User: What is the target here, and what are the two starting sequences?

Advisor: The target is a DUF503 domain-containing protein, or possibly one domain of it. The binder is a minibinder of 85 residues.
Target sequence: MIGSLVLTLHLPESQSLKAKRQVVSSLTARMRRTFNIAVAEVDSLDSWQLAVIGVTCVSNDGRHAEQMLRKVADWVAEDGGGGEALLTRQDIELIRL
Starting binder sequence: MIISKKTMKVIFTVLATAAEENSDENNKKLFESFKKLLDEDIDDKEALSDMKKFLNEASKEFDENFGELYKLFKKLIEKEEKELQ

Here is the predicted structure of the unmutated complex.
Amino acid sequence: MIGSLVLTLHLPESQSLKAKRQVVSSLTARMRRTFNIAVAEVDSLDSWQLAVIGVTCVSNDGRHAEQMLRKVADWVAEDGGGGEALLTRQDIELIRL
Amino acid sequence: MIISKKTMKVIFTVLATAAEENSDENNKKLFESFKKLLDEDIDDKEALSDMKKFLNEASKEFDENFGELYKLFKKLIEKEEKELQ
């Protein structure tokens, strides 16, 4: 089973594409270390203040996959954004093979 | 289709990005070209075959975490290809 999470983030203090990329790169690196997940920016690559991050996981158990993805989203919303990235939307999908 | 085109693009982008980050400079231009498939419509057999081909080349760069994701995504692509026949 594959779990998919799409996070939409607002970066109100970012005033350049370089500044956005530094925030996103730091966030995704911390996400990988904290949760050991596959993560990348997947849309809005040219936006200074909008980031869309994709998170993917593999699990044998759909409840476990969904719970883990919700923990990732909660972490980003509470601590991971660090006031620099604000979570505005999250979309979870579970794919059975 | 079993999953949305958006979700297919998300999984593909995650894998392609991992391959790009782990590749040497000679291969980075190739993986940048592969990521342009993100702008294509993923609703025909040719697009699915192209995506699978590019990920096969990228798989040489995967660690254990991405390797398992790649295996499952490859199975998903093959299943979608059969549904189009």

User: What does the target's site look like?

Advisor: It is mostly strand surface, and much of it is greasy: Ile2, Val6, Ala38, Val58 and Ile95, with Val42 and Leu97 in loops. Polar spots interrupt it, notably Thr56, Asn36, Glu93 and the helical Arg32. The starting binder covers it with its first and fourth helices plus nearby loop residues. Everything here, structures and outcomes alike, is computed and has not been tested by experiment.

User: The first candidate is I11V plus L76F. What do the old residues do?

Advisor: Ile11, on the binder's first helix, lightly touches the target's Ile2, Thr56 and Ile95. Leu76, on the fourth helix, rests against the target's Leu97. With both mutations the modelled interface deteriorates, so the starting design remains the current lead. Val11 keeps only light contacts, with Ser4 replacing Ile2, and Phe76 finds no lasting one. The binder's Asn65 also loses its hydrogen bond to the target's Asn36. Perhaps the larger aromatic ring fits poorly beside Leu97, but the pair can't be separated.

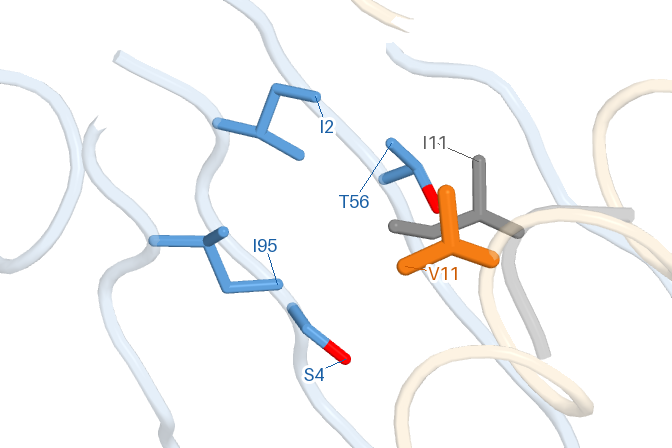
Close-up of I11V, with the old side chain in gray, the new one in orange and the target's Ile2, Ser4, Thr56 and Ile95 in blue. In every panel, a dashed line is a polar contact in that particular model; a bond that most other predictions lack is treated as absent in the text.

User: Next, E21W plus F66I. One is charged and one aromatic; what do they hold on to?

Advisor: Glu21, on the binder's first helix, forms a salt bridge with the target's Arg32. Phe66, in a loop, covers the target's Ala38. The double mutant underperforms the current lead in silico and is dropped. Neither Trp21 nor Ile66 makes a steady contact with the target. Tryptophan has no negative charge to pair with Arg32, which probably contributes, though the share owed to each mutation is unknown.

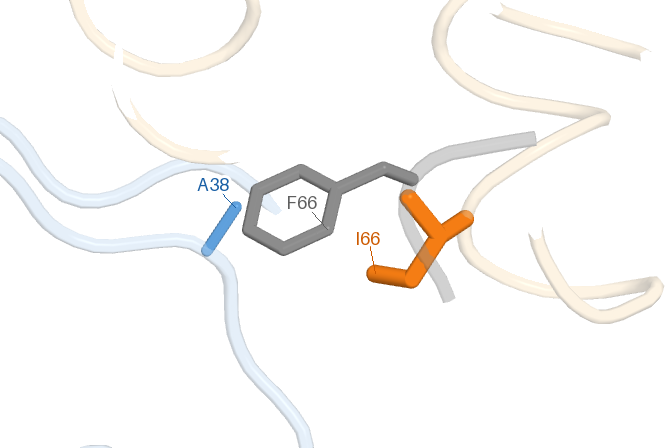
Close-up of F66I, showing the target's Ala38.

User: What about I3L with F66V?

Advisor: Ile3 sits in a loop near the binder's start and presses on the target's Ile95; Phe66 is again the residue over Ala38. Computed binding goes down, and the lead stays as it was. Leu3 still reaches Ile95, while Val66 loses touch with Ala38. On the fourth helix, Leu69 gains the target's Cys57 but gives up Ile2. A likely factor is that valine is too small to replace phenylalanine's reach, though I3L isn't cleared by this pairing.

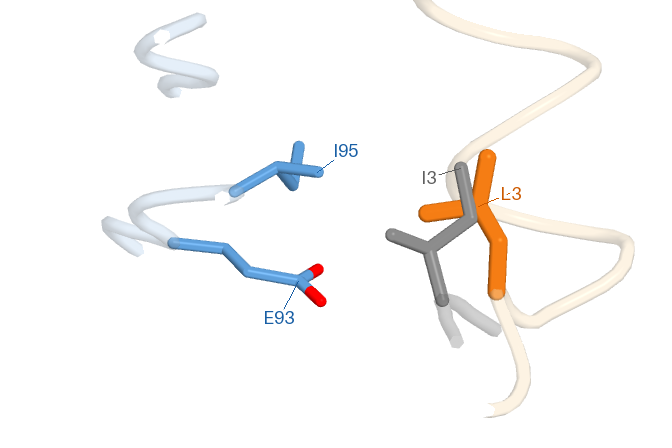
Close-up of I3L, with the target's Glu93 and Ile95.

User: Now the same loop position gets a charge: I3K, together with F73W on the fourth helix.

Advisor: Ile3 has its greasy contact with the target's Ile95, and Phe73 only grazes the target's Ile2. This candidate is expected to reduce affinity by a wide margin, so it is not carried forward. The model gives no trustworthy placement, which means no new contacts can be read. Putting a positive charge against Ile95 is a plausible problem, but the bulkier Trp73 may share the blame.

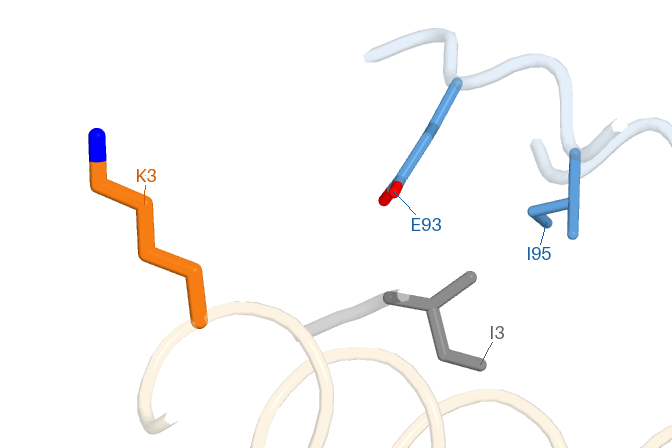
Close-up of I3K, laid onto the earlier design's pose, with the target's Glu93 and Ile95.

User: S4G plus L76Q?

Advisor: Ser4, in the loop before the first helix, has no steady contact with the target. Leu76 is the one leaning on the target's Leu97. The predicted effect is strongly negative, and the current lead is kept. The binder's position is too uncertain for contacts to be listed. Glutamine is polar where leucine met another leucine, a reasonable suspect; added flexibility from Gly4 is another.

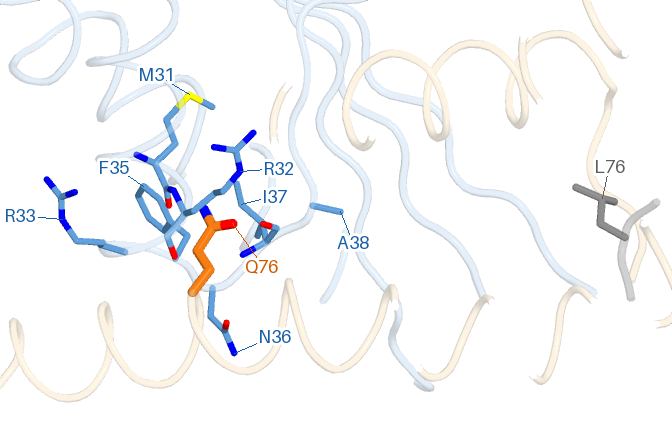
Close-up of L76Q, laid onto the earlier design's pose, with the target's Met31, Arg32, Arg33, Phe35, Asn36, Ile37 and Ala38.

User: Then a single mutation, K79E, which flips a charge.

Advisor: Lys79 lies further along the fourth helix and makes only slight contact with the target's Leu97. The predicted effect is close to nil, and the lead is unchanged. Glu79 has no steady contact at all. So little was touching here that there was probably little to lose.

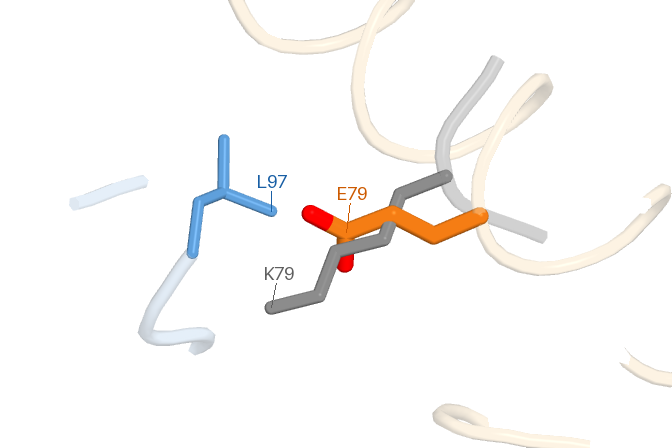
Close-up of K79E, with the target's Leu97.

User: I11G plus L72I. Both old residues are hydrophobic; where do they point?

Advisor: Ile11 makes its light contacts with the target's Ile2, Thr56 and Ile95. Leu72, on the fourth helix, is more firmly placed against Ile2, Val58 and Leu97. Here the modelled interface deteriorates badly, and the pair is discarded. No dependable pose comes out of the prediction. Glycine removes the whole side chain at 11 and can loosen a helix, which may explain much of it, but L72I is not tested separately.

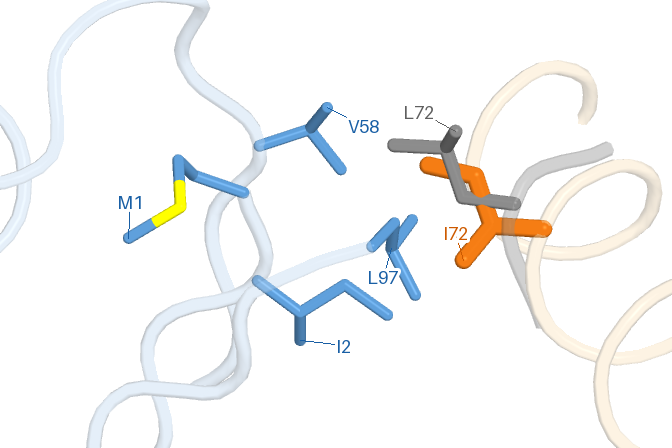
Close-up of L72I, with the target's Met1, Ile2, Val58 and Leu97.

User: V10I is a gentler change. What does Val10 touch?

Advisor: It sits on the first helix against the target's Val6 and Val42. Computed binding barely moves, so the lead stays put. Ile10 holds the same two valines, though the hydrogen bond between the binder's Asn65 and the target's Asn36 disappears. One more carbon of similar shape and polarity seems to be tolerated.

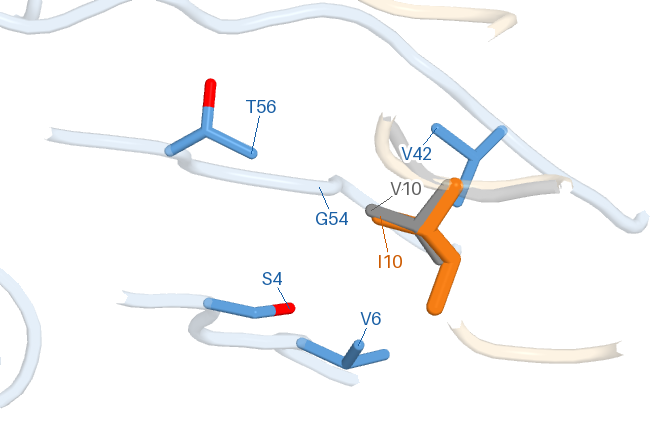
Close-up of V10I, with the target's Ser4, Val6, Val42, Gly54 and Thr56.

User: S4D and T13D bring in two negative charges. What was there before?

Advisor: Ser4 has no steady contact with the target; Thr13, on the first helix, sits against the target's Val42. The candidate underperforms in silico and is set aside. Its contacts can't be read with confidence. At position 13, a charge would face a greasy valine with the target's acidic Glu41 close by in sequence, so repulsion is a fair guess. The result still belongs to both mutations together.

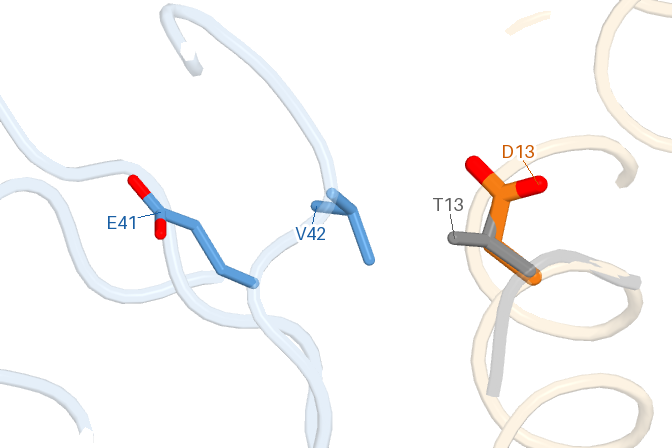
Close-up of T13D, with the target's Glu41 and Val42.

User: L72M, alone this time?

Advisor: Leu72 is the fourth-helix residue touching the target's Ile2, Val58 and Leu97. The swap leaves predicted affinity about level, and Leu72 stays in the lead. Met72 keeps all three contacts and adds the target's Met1. Methionine is also hydrophobic and flexible, which probably lets it fill the same space, but the extra contact brings no visible gain.

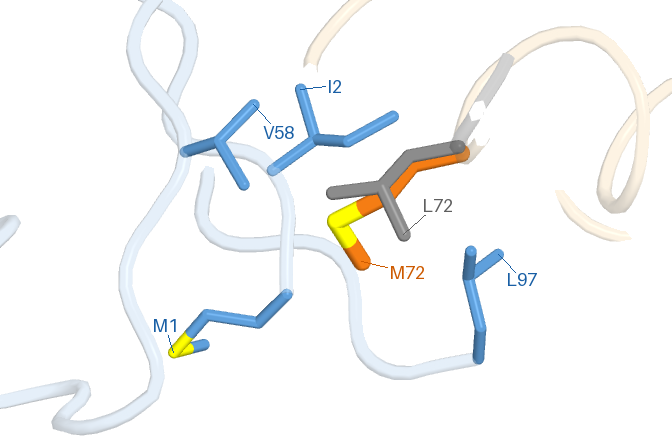
Close-up of L72M, with the target's Met1, Ile2, Val58 and Leu97.

User: V10L plus L69F: both stay hydrophobic but change size or shape.

Advisor: Val10 faces the target's Val6 and Val42, and Leu69, on the fourth helix, covers Ile2, Thr56 and Val58. Together the new residues are expected to reduce affinity, and neither is adopted. The predicted pose is too unsure to show what they touch. Extra bulk in an already occupied surface is one possible reason, and the pairing hides which mutation matters more.

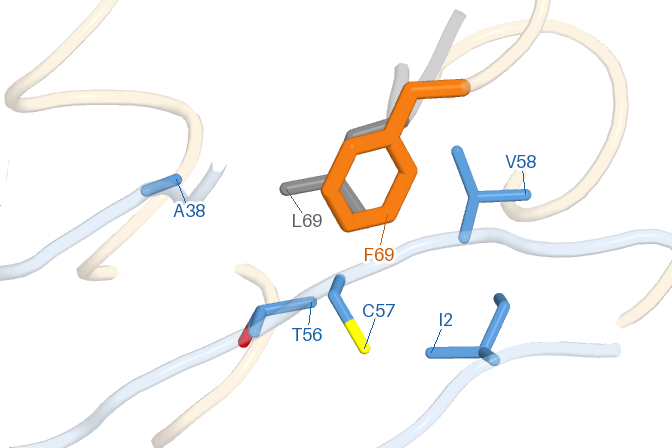
Close-up of L69F, with the target's Ile2, Ala38, Thr56, Cys57 and Val58.

User: V14T plus E57A. The first makes a contact residue more polar; what about the second?

Advisor: Val14, on the first helix, sits against the target's Ala38. Glu57, on the third helix, has no steady contact with the target. This candidate outperforms the lead in silico and becomes the new current lead. Thr14 still covers Ala38, adds Val39 and Gly54, and forms a hydrogen bond to the target's Thr56. The binder's Phe66 also gains Ile37, while the bond from Asn65 to Asn36 is lost. Threonine is about valine's size but carries a hydroxyl, which suits a neighbor like Thr56. That is a likely source of the gain, though E57A came along and its share is unknown.

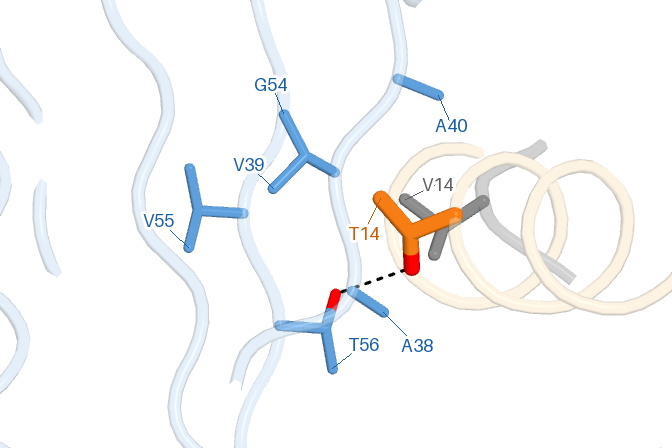
Close-up of V14T, with the target's Ala38, Val39, Ala40, Gly54, Val55 and Thr56.

User: On that new lead, I11D plus E68V. What do these positions do now?

Advisor: Ile11 now packs more firmly, against the target's Ile2 and Thr56. Glu68, on the fourth helix, lies along the target's Val58. The predicted effect is heavily negative, so both mutations are rejected. No reliable set of contacts remains to describe. An acid placed against Ile2 would lose water without gaining a partner, a probable cause, but E68V can't be ruled out as a contributor.

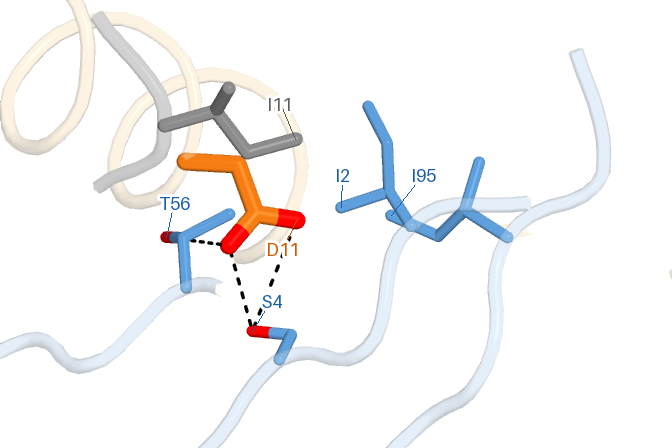
Close-up of I11D, with the target's Ile2, Ser4, Thr56 and Ile95.

User: K9R keeps the positive charge. Does Lys9 touch the target?

Advisor: Not steadily, although it is on the first helix. Computed binding is essentially flat, and the lead does not change. Arg9 makes no steady contact either; the one difference is that the binder's Leu72 now reaches the target's Met1. With charge preserved and no contact at stake, a neutral result is unsurprising.

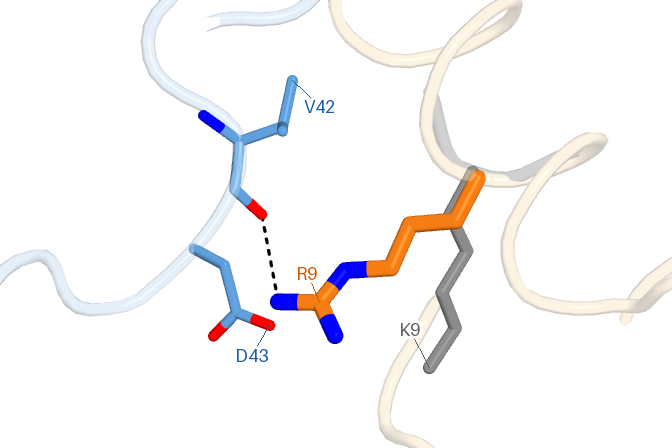
Close-up of K9R, with the target's Val42 and Asp43.

User: A47L is on the third helix. Is it anywhere near the target?

Advisor: No, Ala47 has no steady contact there. Even so, the modelled interface improves, and A47L joins the lead. Leu47 doesn't touch the target either. Elsewhere, Thr14 adds packing on the target's Thr56, and Leu72 reaches Met1. Since the mutation was made alone, the predicted gain is its own, but the contacts don't show how it arises. A larger greasy side chain might steady the binder's own fold.

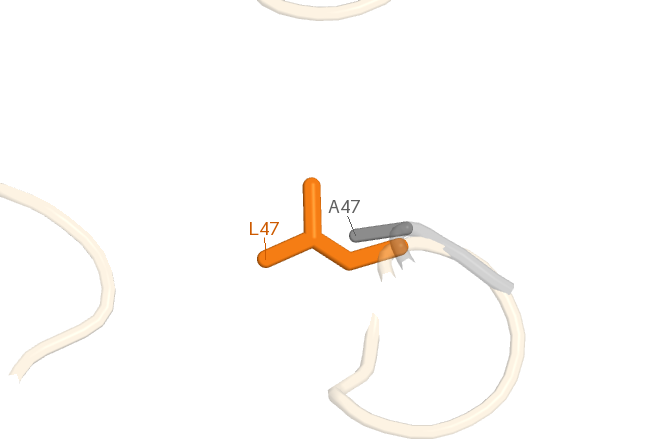
Close-up of A47L on the binder, with no target residue close enough to be drawn.

User: D43S, in a loop?

Advisor: Asp43 is another residue without steady contact with the target. The prediction hardly shifts, and Asp43 is retained in the lead. Ser43 makes no contact, so losing this charge seems to matter little to the interface.

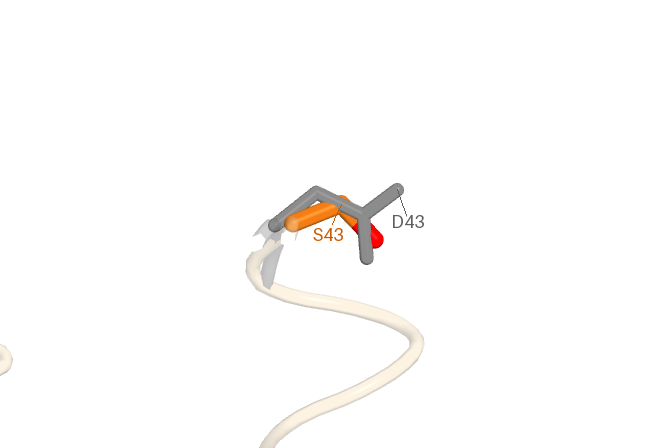
Close-up of D43S on the binder, with no target residue close enough to be drawn.

User: V10L returns, now with T17V. What is at stake?

Advisor: Val10 still sits on the target's Val6 and Val42, and Thr17, further along the first helix, covers Ala40. Computed binding goes down, and the lead is left alone. Leu10 keeps both valines and adds Gly54, and Val17 keeps Ala40, yet the binder's Thr7 loses its packing on the target's Glu93. Leucine's different shape may disturb how the helix sits, but the contacts give no firm answer.

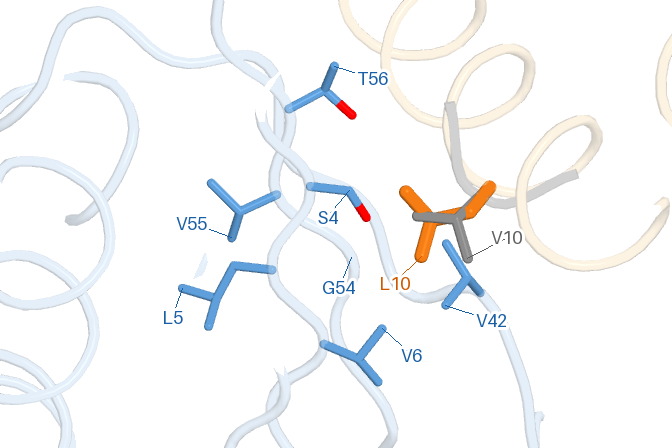
Close-up of V10L, with the target's Ser4, Leu5, Val6, Val42, Gly54, Val55 and Thr56.

User: And M1S plus A18Y?

Advisor: Met1 is at the binder's loose start and Ala18 is on the first helix; neither has steady contact with the target. The pair is expected to enhance affinity, and it replaces the previous lead. Ser1 and Tyr18 still don't touch the target, so the contacts leave the gain unexplained, and it can't be assigned to one mutation.

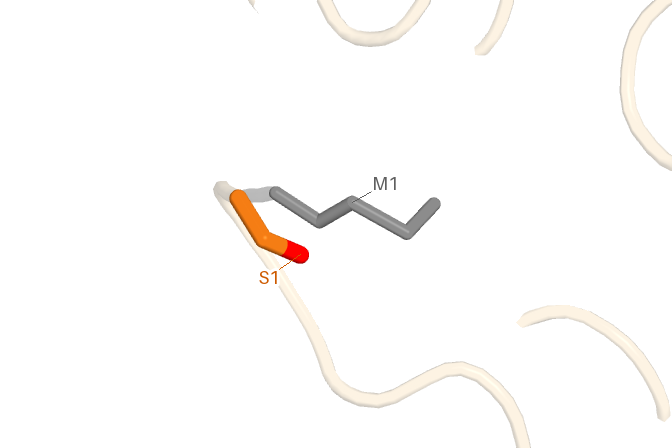
Close-up of M1S on the binder, with no target residue close enough to be drawn.

User: Which design is best overall?

Advisor: This last one. It carries M1S, V14T, A18Y, A47L and E57A, and it is predicted to do far better than the starting design, with a confidently modelled interface.
Final binder sequence: SIISKKTMKVIFTTLATYAEENSDENNKKLFESFKKLLDEDIDDKELLSDMKKFLNAASKEFDENFGELYKLFKKLIEKEEKELQ

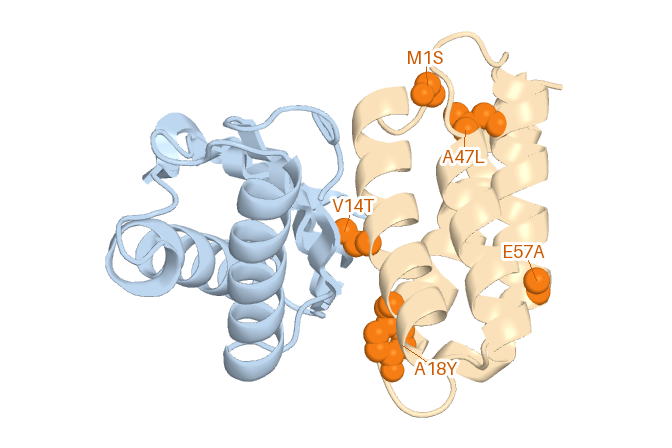
The whole final complex, with the target in pale blue, the binder in pale orange and the side chains that differ from the start as orange spheres.

User: So what does this target want from a binder?

Advisor: The predictions favor two helices that lay greasy side chains over the strands, with a few polar contacts placed precisely. On the first helix, position 10 suits valine or isoleucine against the target's Val6 and Val42; leucine was in a weaker candidate both times, always with a partner. Position 11 wants isoleucine facing Ile2 and Thr56: valine, glycine and aspartate all appeared in losing pairs.

On the fourth helix, Leu69 and Leu72 cover Ile2 and Val58, and methionine also serves at 72. Leu76 meets Leu97, where neither phenylalanine nor glutamine helped. In the loops, Ile3 sits on Ile95, and Phe66 covers Ala38 and its neighbors better than isoleucine or valine seemed to, again judging from pairs.

User: And the polar side?

Advisor: Threonine at 14 looks well matched to Thr56, because it can pack and hydrogen bond at once. Thr7 bonds to Glu93, and Glu21 pairs with Arg32, so a negative charge is worth keeping at 21. What to avoid is charge against the greasy patches: I3K, I11D and T13D all sat in losing candidates, though none was tested alone.

Positions 9, 43 and 79 look tolerant of the single changes tried. Finally, residues away from the target deserve attention: A47L helped in the predictions by itself without touching the target, and M1S with A18Y did so as a pair. Why they help remains open, as does whether any of these designs really binds.